Client: Which surface does this minibinder cover on its target, a DUF1684 domain-containing protein from Flavobacteriales?

Target: MDFFPINSKFAVEATFVRTENEKVFKMKTSTNRLPEYVKYGEFHFTIDNVDYKLNVYQNIDLTKKEGYEDYLFLPFSDLTCGKESYIGGRYIDIRIPKSETIIIDFNTAYNPYCAYNHKYSCPIVPLENDLNIEIRAGVKKFHD

Starting binder: MNKKTRKKLEKIRKKYRKIVDKKIKKLEKLLIELADIQEKHGLDNDLYADILIPYIKIHREIYLLHEADSKITDMIDYLEENQ

The predicted pose of the binder on its target:
């Protein structure tokens, strides 16, 4: 497993905005599976003086599991997808913030299961979470 | 930093890197095995959630091994810049 070099530029301070009253929706996946998610909020951050936003989600079934009641799913894609990183994007695990800001550390980004087995059912990164920047941090694409 | 100290630090880094590489390869094999199990068993959303937990944990362990290897490299670079 290969990683980009750890780069503190991609450990960003993000402002958390809670979005209440969102409806549960069926997230698109790479298969016919339609898992239930809900948008929990937004993260707002800056890289190289450019503003970015990522939506963050709860996986309804995972929130029912012990120790994951406060788990947030943060999928993203960026301009390295299909080059140095997996074409389908990458994920970051977040817990519900206890303050107005948290660190989003792209150095911890990991591959969807689909990077290891193309028949697996993975959430498709929502269009709103496609970043127009190269996030040169986290795991690189898998080579068999 | 003197040459003797640098040689000793590089030897430690090389030993640690071998341990990390071996552990990362074993954990990566487990990720592949988890992915194969999910393909074979036909997945409902509850089973997906159960299997996600070990996947998340294994990726966290792999990252922590990578981070520690990076910290040793940072230490050597810092000492070279500040001797």
């Amino acid at each position: 497993m290969d990683f980009f070099p750890i780069n503190s530029k991609f450990a960003v301070e993000a402002t958390f905005v809670r979005t209440e009253n969102e409806k549960v929706f069926k997230m698109k996946t790479s298969t016919n599976r339609l898992p239930e998610y809900v948008k929990y909020g937004e993260f707002h951050f800056t890289i190289d003086n450019v503003d970015y936003k990522l939506n963050v989600y709860q996986n309804i079934d995972l929130t029912k599991k012990e120790g994951y009641e406060d788990y947030l799913f943060l999928p993203f894609s960026d301009l390295t997808c299909g080059k140095e990183s997996y074409i389908g994007g990458r994920y970051i695990d977040i817990r519900i913030p206890k303050s107005e800001t948290i660190i989003i550390d792209f150095n911890t980004a990991y591959n969807p299961y689909c990077a290891y087995n193309h028949k697996y059912s993975c959430p498709i990164v929502p269009l709103e979470n496609d970043l127009n920047i190269e996030i040169r941090a986290g795991v690189k694409k898998f080579h068999d | 930093m003197n040459k003797k100290t640098r040689k000793k630090l590089e030897k430690i880094r090389k030993k640690y890197r071998k341990i990390v590489d071996k552990k990362i390869k074993k954990l990566e094999k487990l990720l592949i095995e988890l992915a194969d199990i999910q393909e074979k068993h036909g997945l409902d959303n509850d089973l997906y959630a159960d299997i996600l937990i070990p996947y998340i944990k294994i990726h966290r362990e792999i990252y922590l091994l990578h981070e520690a290897d990076s910290k040793i490299t940072d230490m050597i670079d810092y000492l070279e810049e500040n001797q």

Consultant: Two binder helices cover the target's N-terminal segment, a patch around Leu62 and Lys65, and a tyrosine-rich stretch from Tyr110 to Tyr120. All structures and outcomes here are computed, with no measurements behind them.

Client: I'll name binder residues to replace and the target residues they touch. How does binding shift with glutamate in place of Leu31, which grazes Met1, Tyr113 and Tyr116, and threonine in place of Tyr63, which rests on Asn107 and Thr108?

Consultant: Predicted binding shifts downward, so the starting design stays. Glu31 reaches Tyr113, Tyr116 and Tyr120, but Thr63 keeps only Thr108. Burying a charge or losing the ring could be responsible.

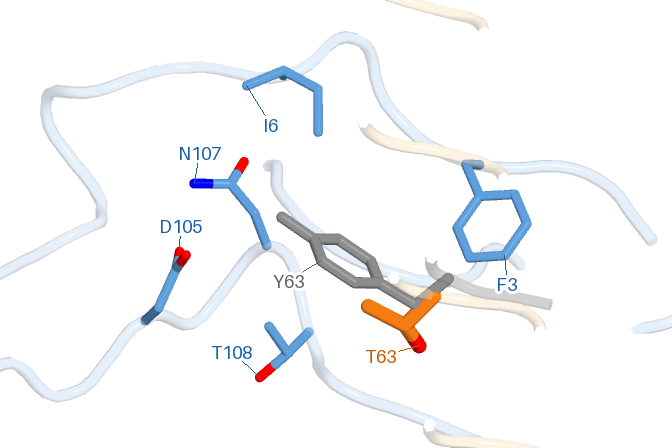
Threonine in place of Tyr63 near target Asn107 and Thr108, with the old side chain gray, the new one orange and target residues blue. Here and below, any dashes link polar atoms that lie close in one sampled model; some don't hold up in repeat predictions, and the text doesn't count them.

Client: Is binding diminished with isoleucine in place of both Leu31 and Leu43, a loop residue that skims Arg33?

Consultant: No, it is predicted to be enhanced, making this the best design so far. Ile31 settles against Tyr116 and Ile43 against Arg33. Branching nearer the backbone may fit more snugly while keeping both sites hydrophobic.

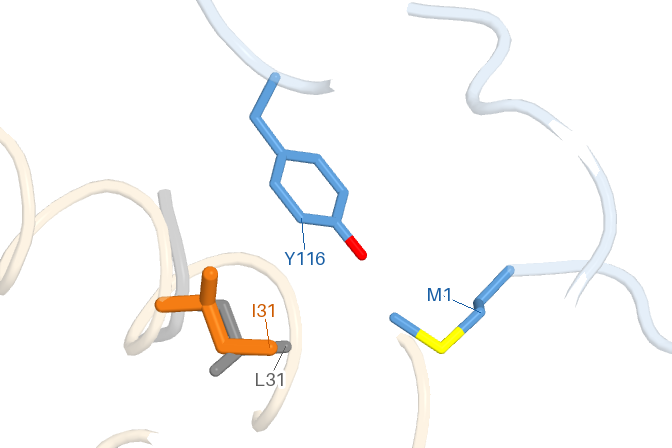
Isoleucine in place of Leu31, with target Met1 and Tyr116.

Client: Building on that, how is the bound state affected by arginine in place of Glu28, which contacts Met1 and Phe142, and proline in place of Gly42, a loop residue without a steady partner?

Consultant: The modelled bound state is stabilised, and both carry forward. Arg28 lies against Tyr116 and Phe142, while binder Asp36 gains a salt bridge to Lys119 and a hydrogen bond to Tyr120. Proline may stiffen the loop, though either replacement could be the helpful one.

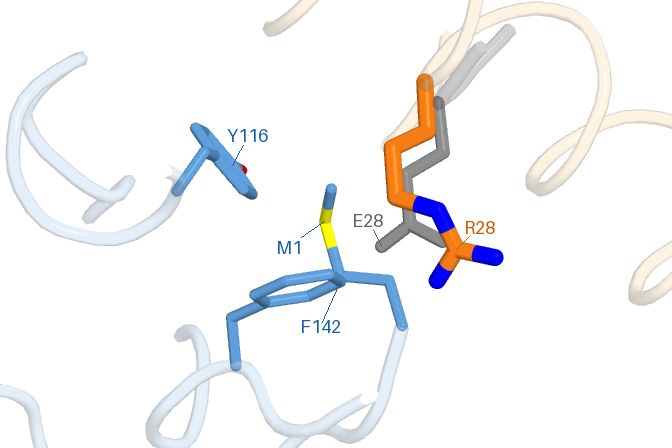
Arginine in place of Glu28, with target Met1, Tyr116 and Phe142.

Client: Ile31 now touches Tyr113 and Tyr116. Does leucine in place of it favour binding, together with tryptophan in place of Asp36, the partner of Lys119 and Tyr120?

Consultant: The pair strongly disfavours predicted binding and is dropped. Leu31 only brushes Met1 and Tyr113, and Trp36 hardly reaches Asn117. Losing aspartate's salt bridge and hydrogen bond probably compounds the looser packing.

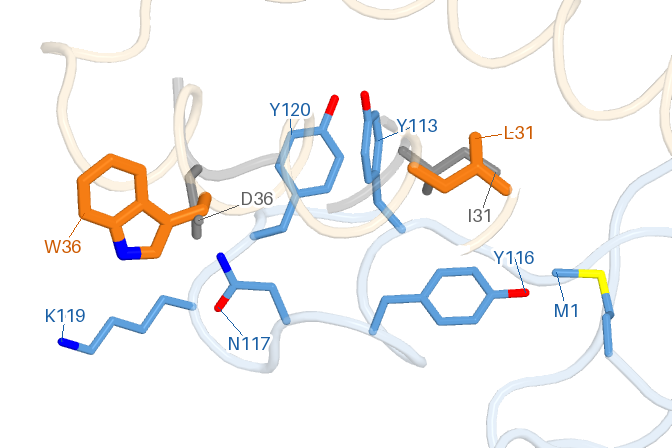
Leucine in place of Ile31 and tryptophan in place of Asp36, with target Tyr113, Tyr116, Lys119 and Tyr120.

Client: Does binding shift with lysine in place of Leu52, lightly touching Asn59 and Leu62, and threonine in place of Ile53, nestled against Leu62, Lys65 and Tyr68?

Consultant: It shifts far downward in the prediction. Lys52 meets Tyr68 and Tyr71, and Thr53 hydrogen-bonds to Tyr68, but binder Asp36 loses its salt bridge. Polar groups seem poor substitutes for hydrophobic packing here.

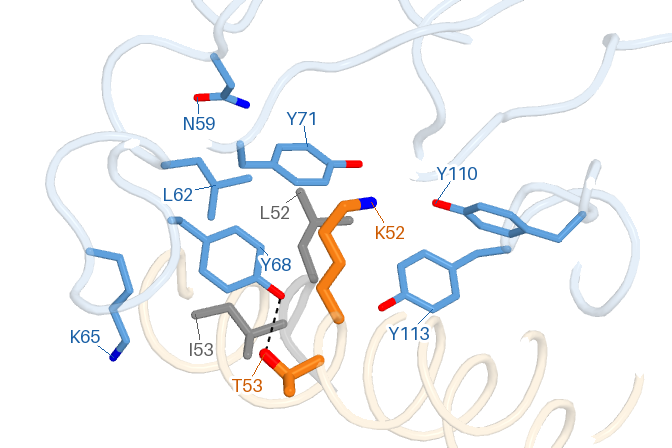
Lysine in place of Leu52 and threonine in place of Ile53, with target Leu62, Lys65, Tyr68 and Tyr71.

Client: Is binding diminished by valine in place of Ile24, which leans on Met1, and tyrosine in place of Ile51, which grazes Tyr113?

Consultant: Yes, computed binding is diminished. Val24 loses Met1, perhaps for lack of reach, and Tyr51 still only grazes Tyr113. Binder Asp36 also trades Lys119 and Tyr120 for Asn117.

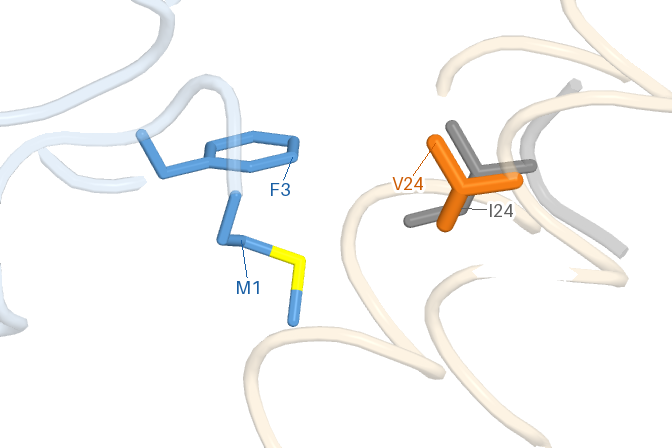
Valine in place of Ile24, with target Met1 and Phe3.

Client: What happens to the bound state with lysine in place of Asp50, salt-bridged to Lys65, and valine in place of Ile62, seated on Met1 and Phe3?

Consultant: It is predicted to be greatly destabilised, with no reliable placement of the binder. Lysine would plausibly repel Lys65, and valine offers less hydrophobic surface.

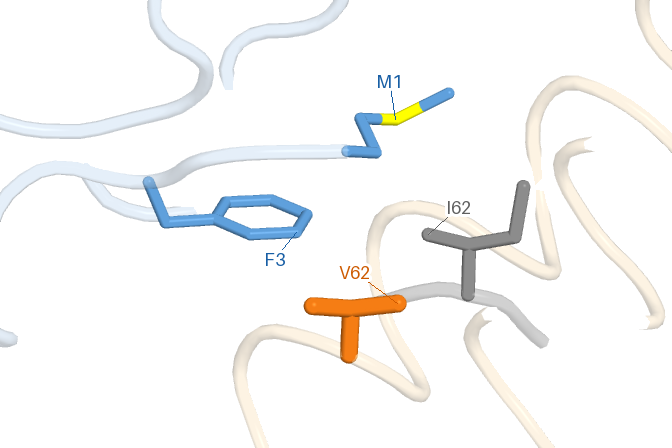
Valine in place of Ile62, laid onto the earlier design's pose, with target Met1 and Phe3.

Client: Is binding favoured by glutamate in place of Arg28, beside Tyr116 and Phe142, and valine in place of Tyr55? That tyrosine contacts Tyr110 and Tyr113 and hydrogen-bonds to the backbone of Asn111 and Tyr113.

Consultant: Predicted binding is favoured, and this candidate becomes the best design so far. Glu28 touches Met1 and Phe142 and hydrogen-bonds to Tyr116. Val55 keeps only Tyr113, to which binder Gln38 gains a hydrogen bond. The smaller residue may let its neighbours settle, but the two effects can't be separated.

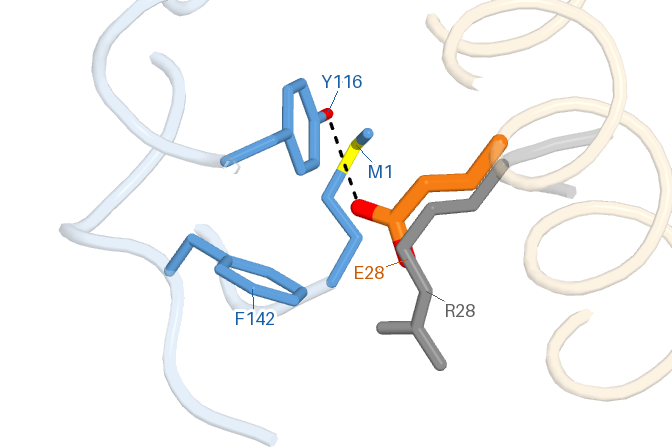
Glutamate in place of Arg28, with target Met1, Tyr116 and Phe142.

Client: From there, how does binding shift with arginine in place of that Glu28 and tyrosine in place of His59, which rests on Tyr110?

Consultant: Sharply downward in the model, leaving no trustworthy arrangement to inspect. Since an earlier candidate accommodates Arg28, suspicion falls on crowding by Tyr59, although arginine's surroundings have changed too.

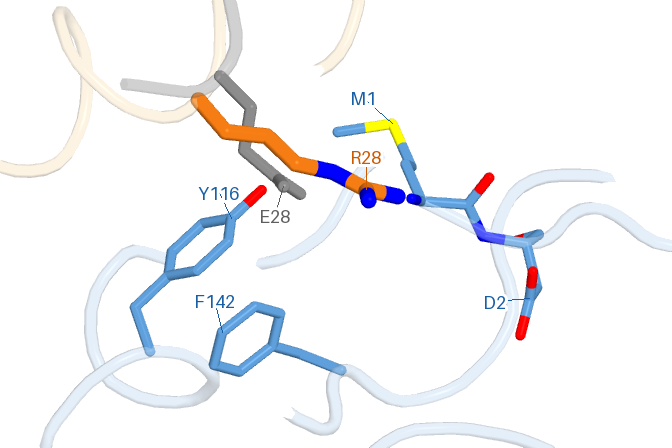
Arginine in place of Glu28, laid onto the earlier design's pose, with target Met1, Tyr116 and Phe142.

Client: Is binding diminished with methionine in place of Ala35, against Tyr113 and Tyr120, and leucine in place of Asp36, bonded to Lys119 and Tyr120?

Consultant: Yes, it is expected to weaken. Met35 retains only Tyr113 and Leu36 only Tyr120. Leucine cannot supply aspartate's polar bonds, which probably contributes.

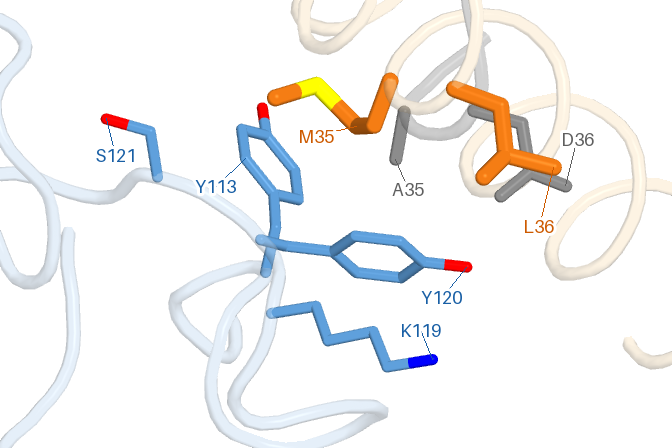
Methionine in place of Ala35 and leucine in place of Asp36, with target Tyr113, Lys119 and Tyr120.

Client: How would you characterise the bound state with that same methionine in place of Ala35, plus tryptophan in place of Ile24, next to Met1?

Consultant: Severely destabilised, by prediction, with no dependable binding geometry. Both replacements add bulk, which may hold the first helix off the target.

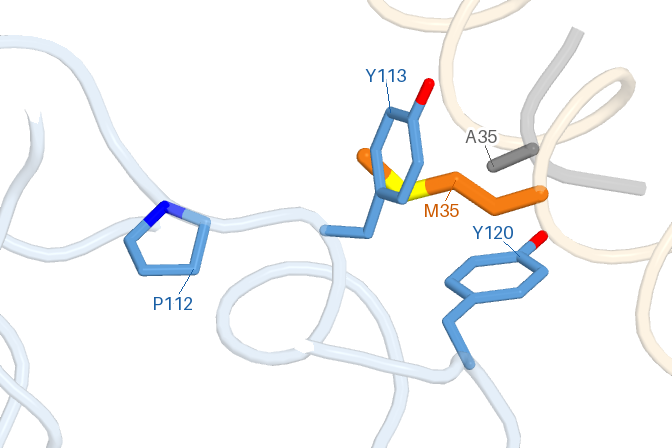
Methionine in place of Ala35, laid onto the earlier design's pose, with target Tyr113 and Tyr120.

Client: Does methionine in place of Ile31, now on Tyr113, favour binding alongside tryptophan in place of His66, on Phe3 and Ile6?

Consultant: The pair disfavours modelled binding. Trp66 gains no partners, Met31 moves to Tyr116, and binder Glu28 loses its hydrogen bond there. Flexible methionine may disturb that corner.

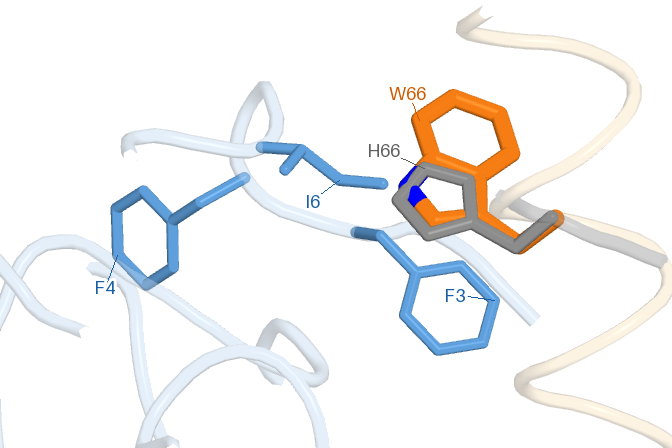
Tryptophan in place of His66, with target Phe3 and Ile6.

Client: Is there any shift with tryptophan in place of Tyr48, touching Arg33, and alanine in place of Leu52, touching Leu62?

Consultant: Predicted binding hardly shifts, so neither is kept. Trp48 contacts Arg33 and Ser121, while Ala52 has no steady partner. A gain and a loss may cancel, or both may matter little.

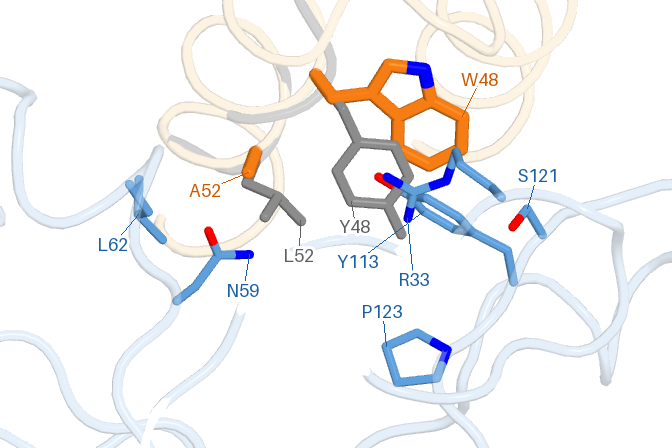
Tryptophan in place of Tyr48 and alanine in place of Leu52, with target Arg33, Leu62 and Ser121.

Client: Is binding diminished by glutamine in place of Tyr48, on Arg33, and lysine in place of His66, on Phe3 and Ile6?

Consultant: No, it is computed to be about the same, and the best design so far stands. Gln48 skims Arg33 and Lys66 keeps only Phe3. A new hydrogen bond from binder Tyr63 to Asp105 may compensate.

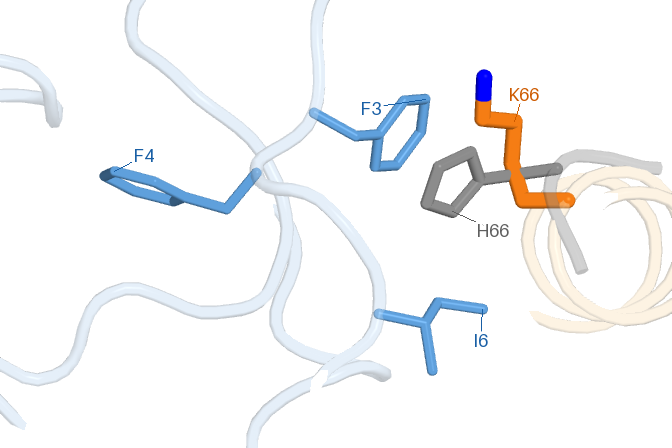
Lysine in place of His66, with target Phe3 and Ile6.

Client: What is the impact of leucine in place of Ala35, against Tyr113 and Tyr120, and tyrosine in place of Asn45, against Pro35?

Consultant: The predicted bound state is destabilised. Leu35 keeps both tyrosines and Tyr45 adds Arg33 and Leu34, but binder Ile24 loses Met1 and binder Glu28 loses Tyr116. Bulk at position 35 may displace the helix.

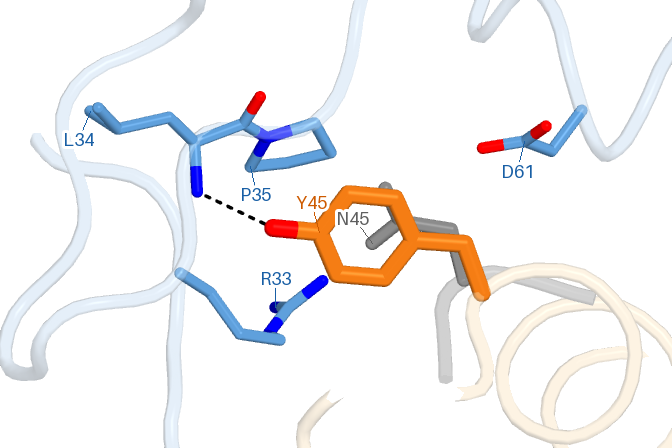
Tyrosine in place of Asn45, with target Arg33, Leu34 and Pro35.

Client: Is binding favoured by phenylalanine in place of Ile62, on Met1 and Phe3, and tryptophan in place of Glu67, on Ile6?

Consultant: It is heavily disfavoured in the prediction, and the binder's position becomes uncertain. Two large rings may overcrowd the target's N-terminal segment.

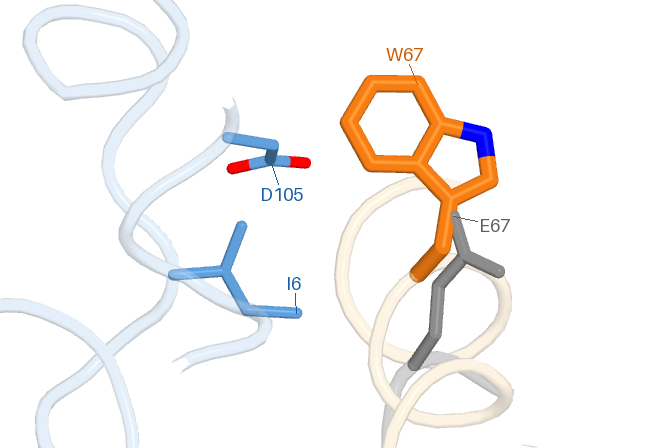
Tryptophan in place of Glu67, with target Ile6 and Asp105.

Client: Which way does binding shift with leucine in place of Tyr48, beside Arg33, and methionine in place of Val55, beside Tyr113?

Consultant: Downward, as modelled. Both keep their partners, so the contacts explain little, although binder Glu28 loses its hydrogen bond to Tyr116.

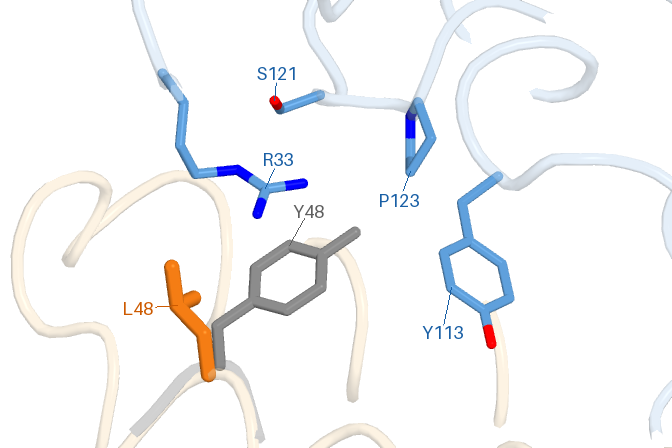
Leucine in place of Tyr48, with target Arg33, Tyr113 and Ser121.

Client: Is binding diminished with tyrosine in place of Gln38, hydrogen-bonded to Tyr113, and leucine in place of Ile62, on Met1 and Phe3?

Consultant: Yes, predicted binding falls steeply, and no convincing complex emerges. Tyrosine may be too large, or leucine a poor shape for the site.

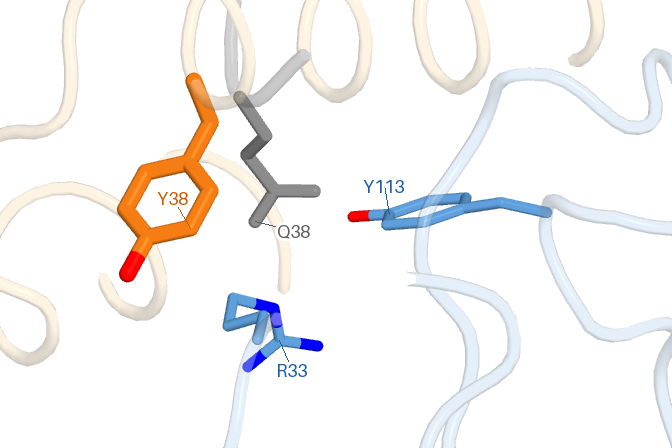
Tyrosine in place of Gln38, laid onto the earlier design's pose, with target Arg33 and Tyr113.

Client: Which candidate is best overall?

Consultant: The one carrying Ile31, Pro42, Ile43 and Val55, with Glu28 as at the start. Its interface is confidently modelled, and its predicted binding is far better than the starting design's.

Its sequence: MNKKTRKKLEKIRKKYRKIVDKKIKKLEKLIIELADIQEKHPIDNDLYADILIPVIKIHREIYLLHEADSKITDMIDYLEENQ

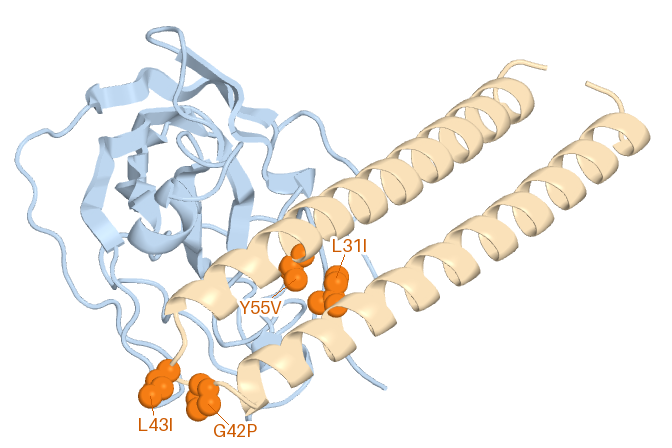
The final complex, with the target pale blue, the binder pale orange and side chains that differ from the start as orange spheres.

Client: What does this target want from a binder?

Consultant: Replacements come in pairs, so individual preferences are inferences. Against the target's tyrosine-rich stretch, the predictions favour compact hydrophobic residues, the binder's Ile31, Ala35 and Val55, flanked by polar partners: Glu28 for Tyr116, Gln38 for Tyr113, and Asp36 for Lys119 and Tyr120. They also favour keeping the binder's acidic Asp50 opposite Lys65, and its isoleucines at 53, against Leu62 and Tyr68, and at 24 and 62, against the N-terminal segment. Binder positions 48 and 66 look more tolerant.

The predictions argue against enlarging Ala35, removing either of those aspartates, making positions 52 and 53 polar together, or putting large rings at 24, 38, 59 or 62. A close fit appears to count for more than added bulk.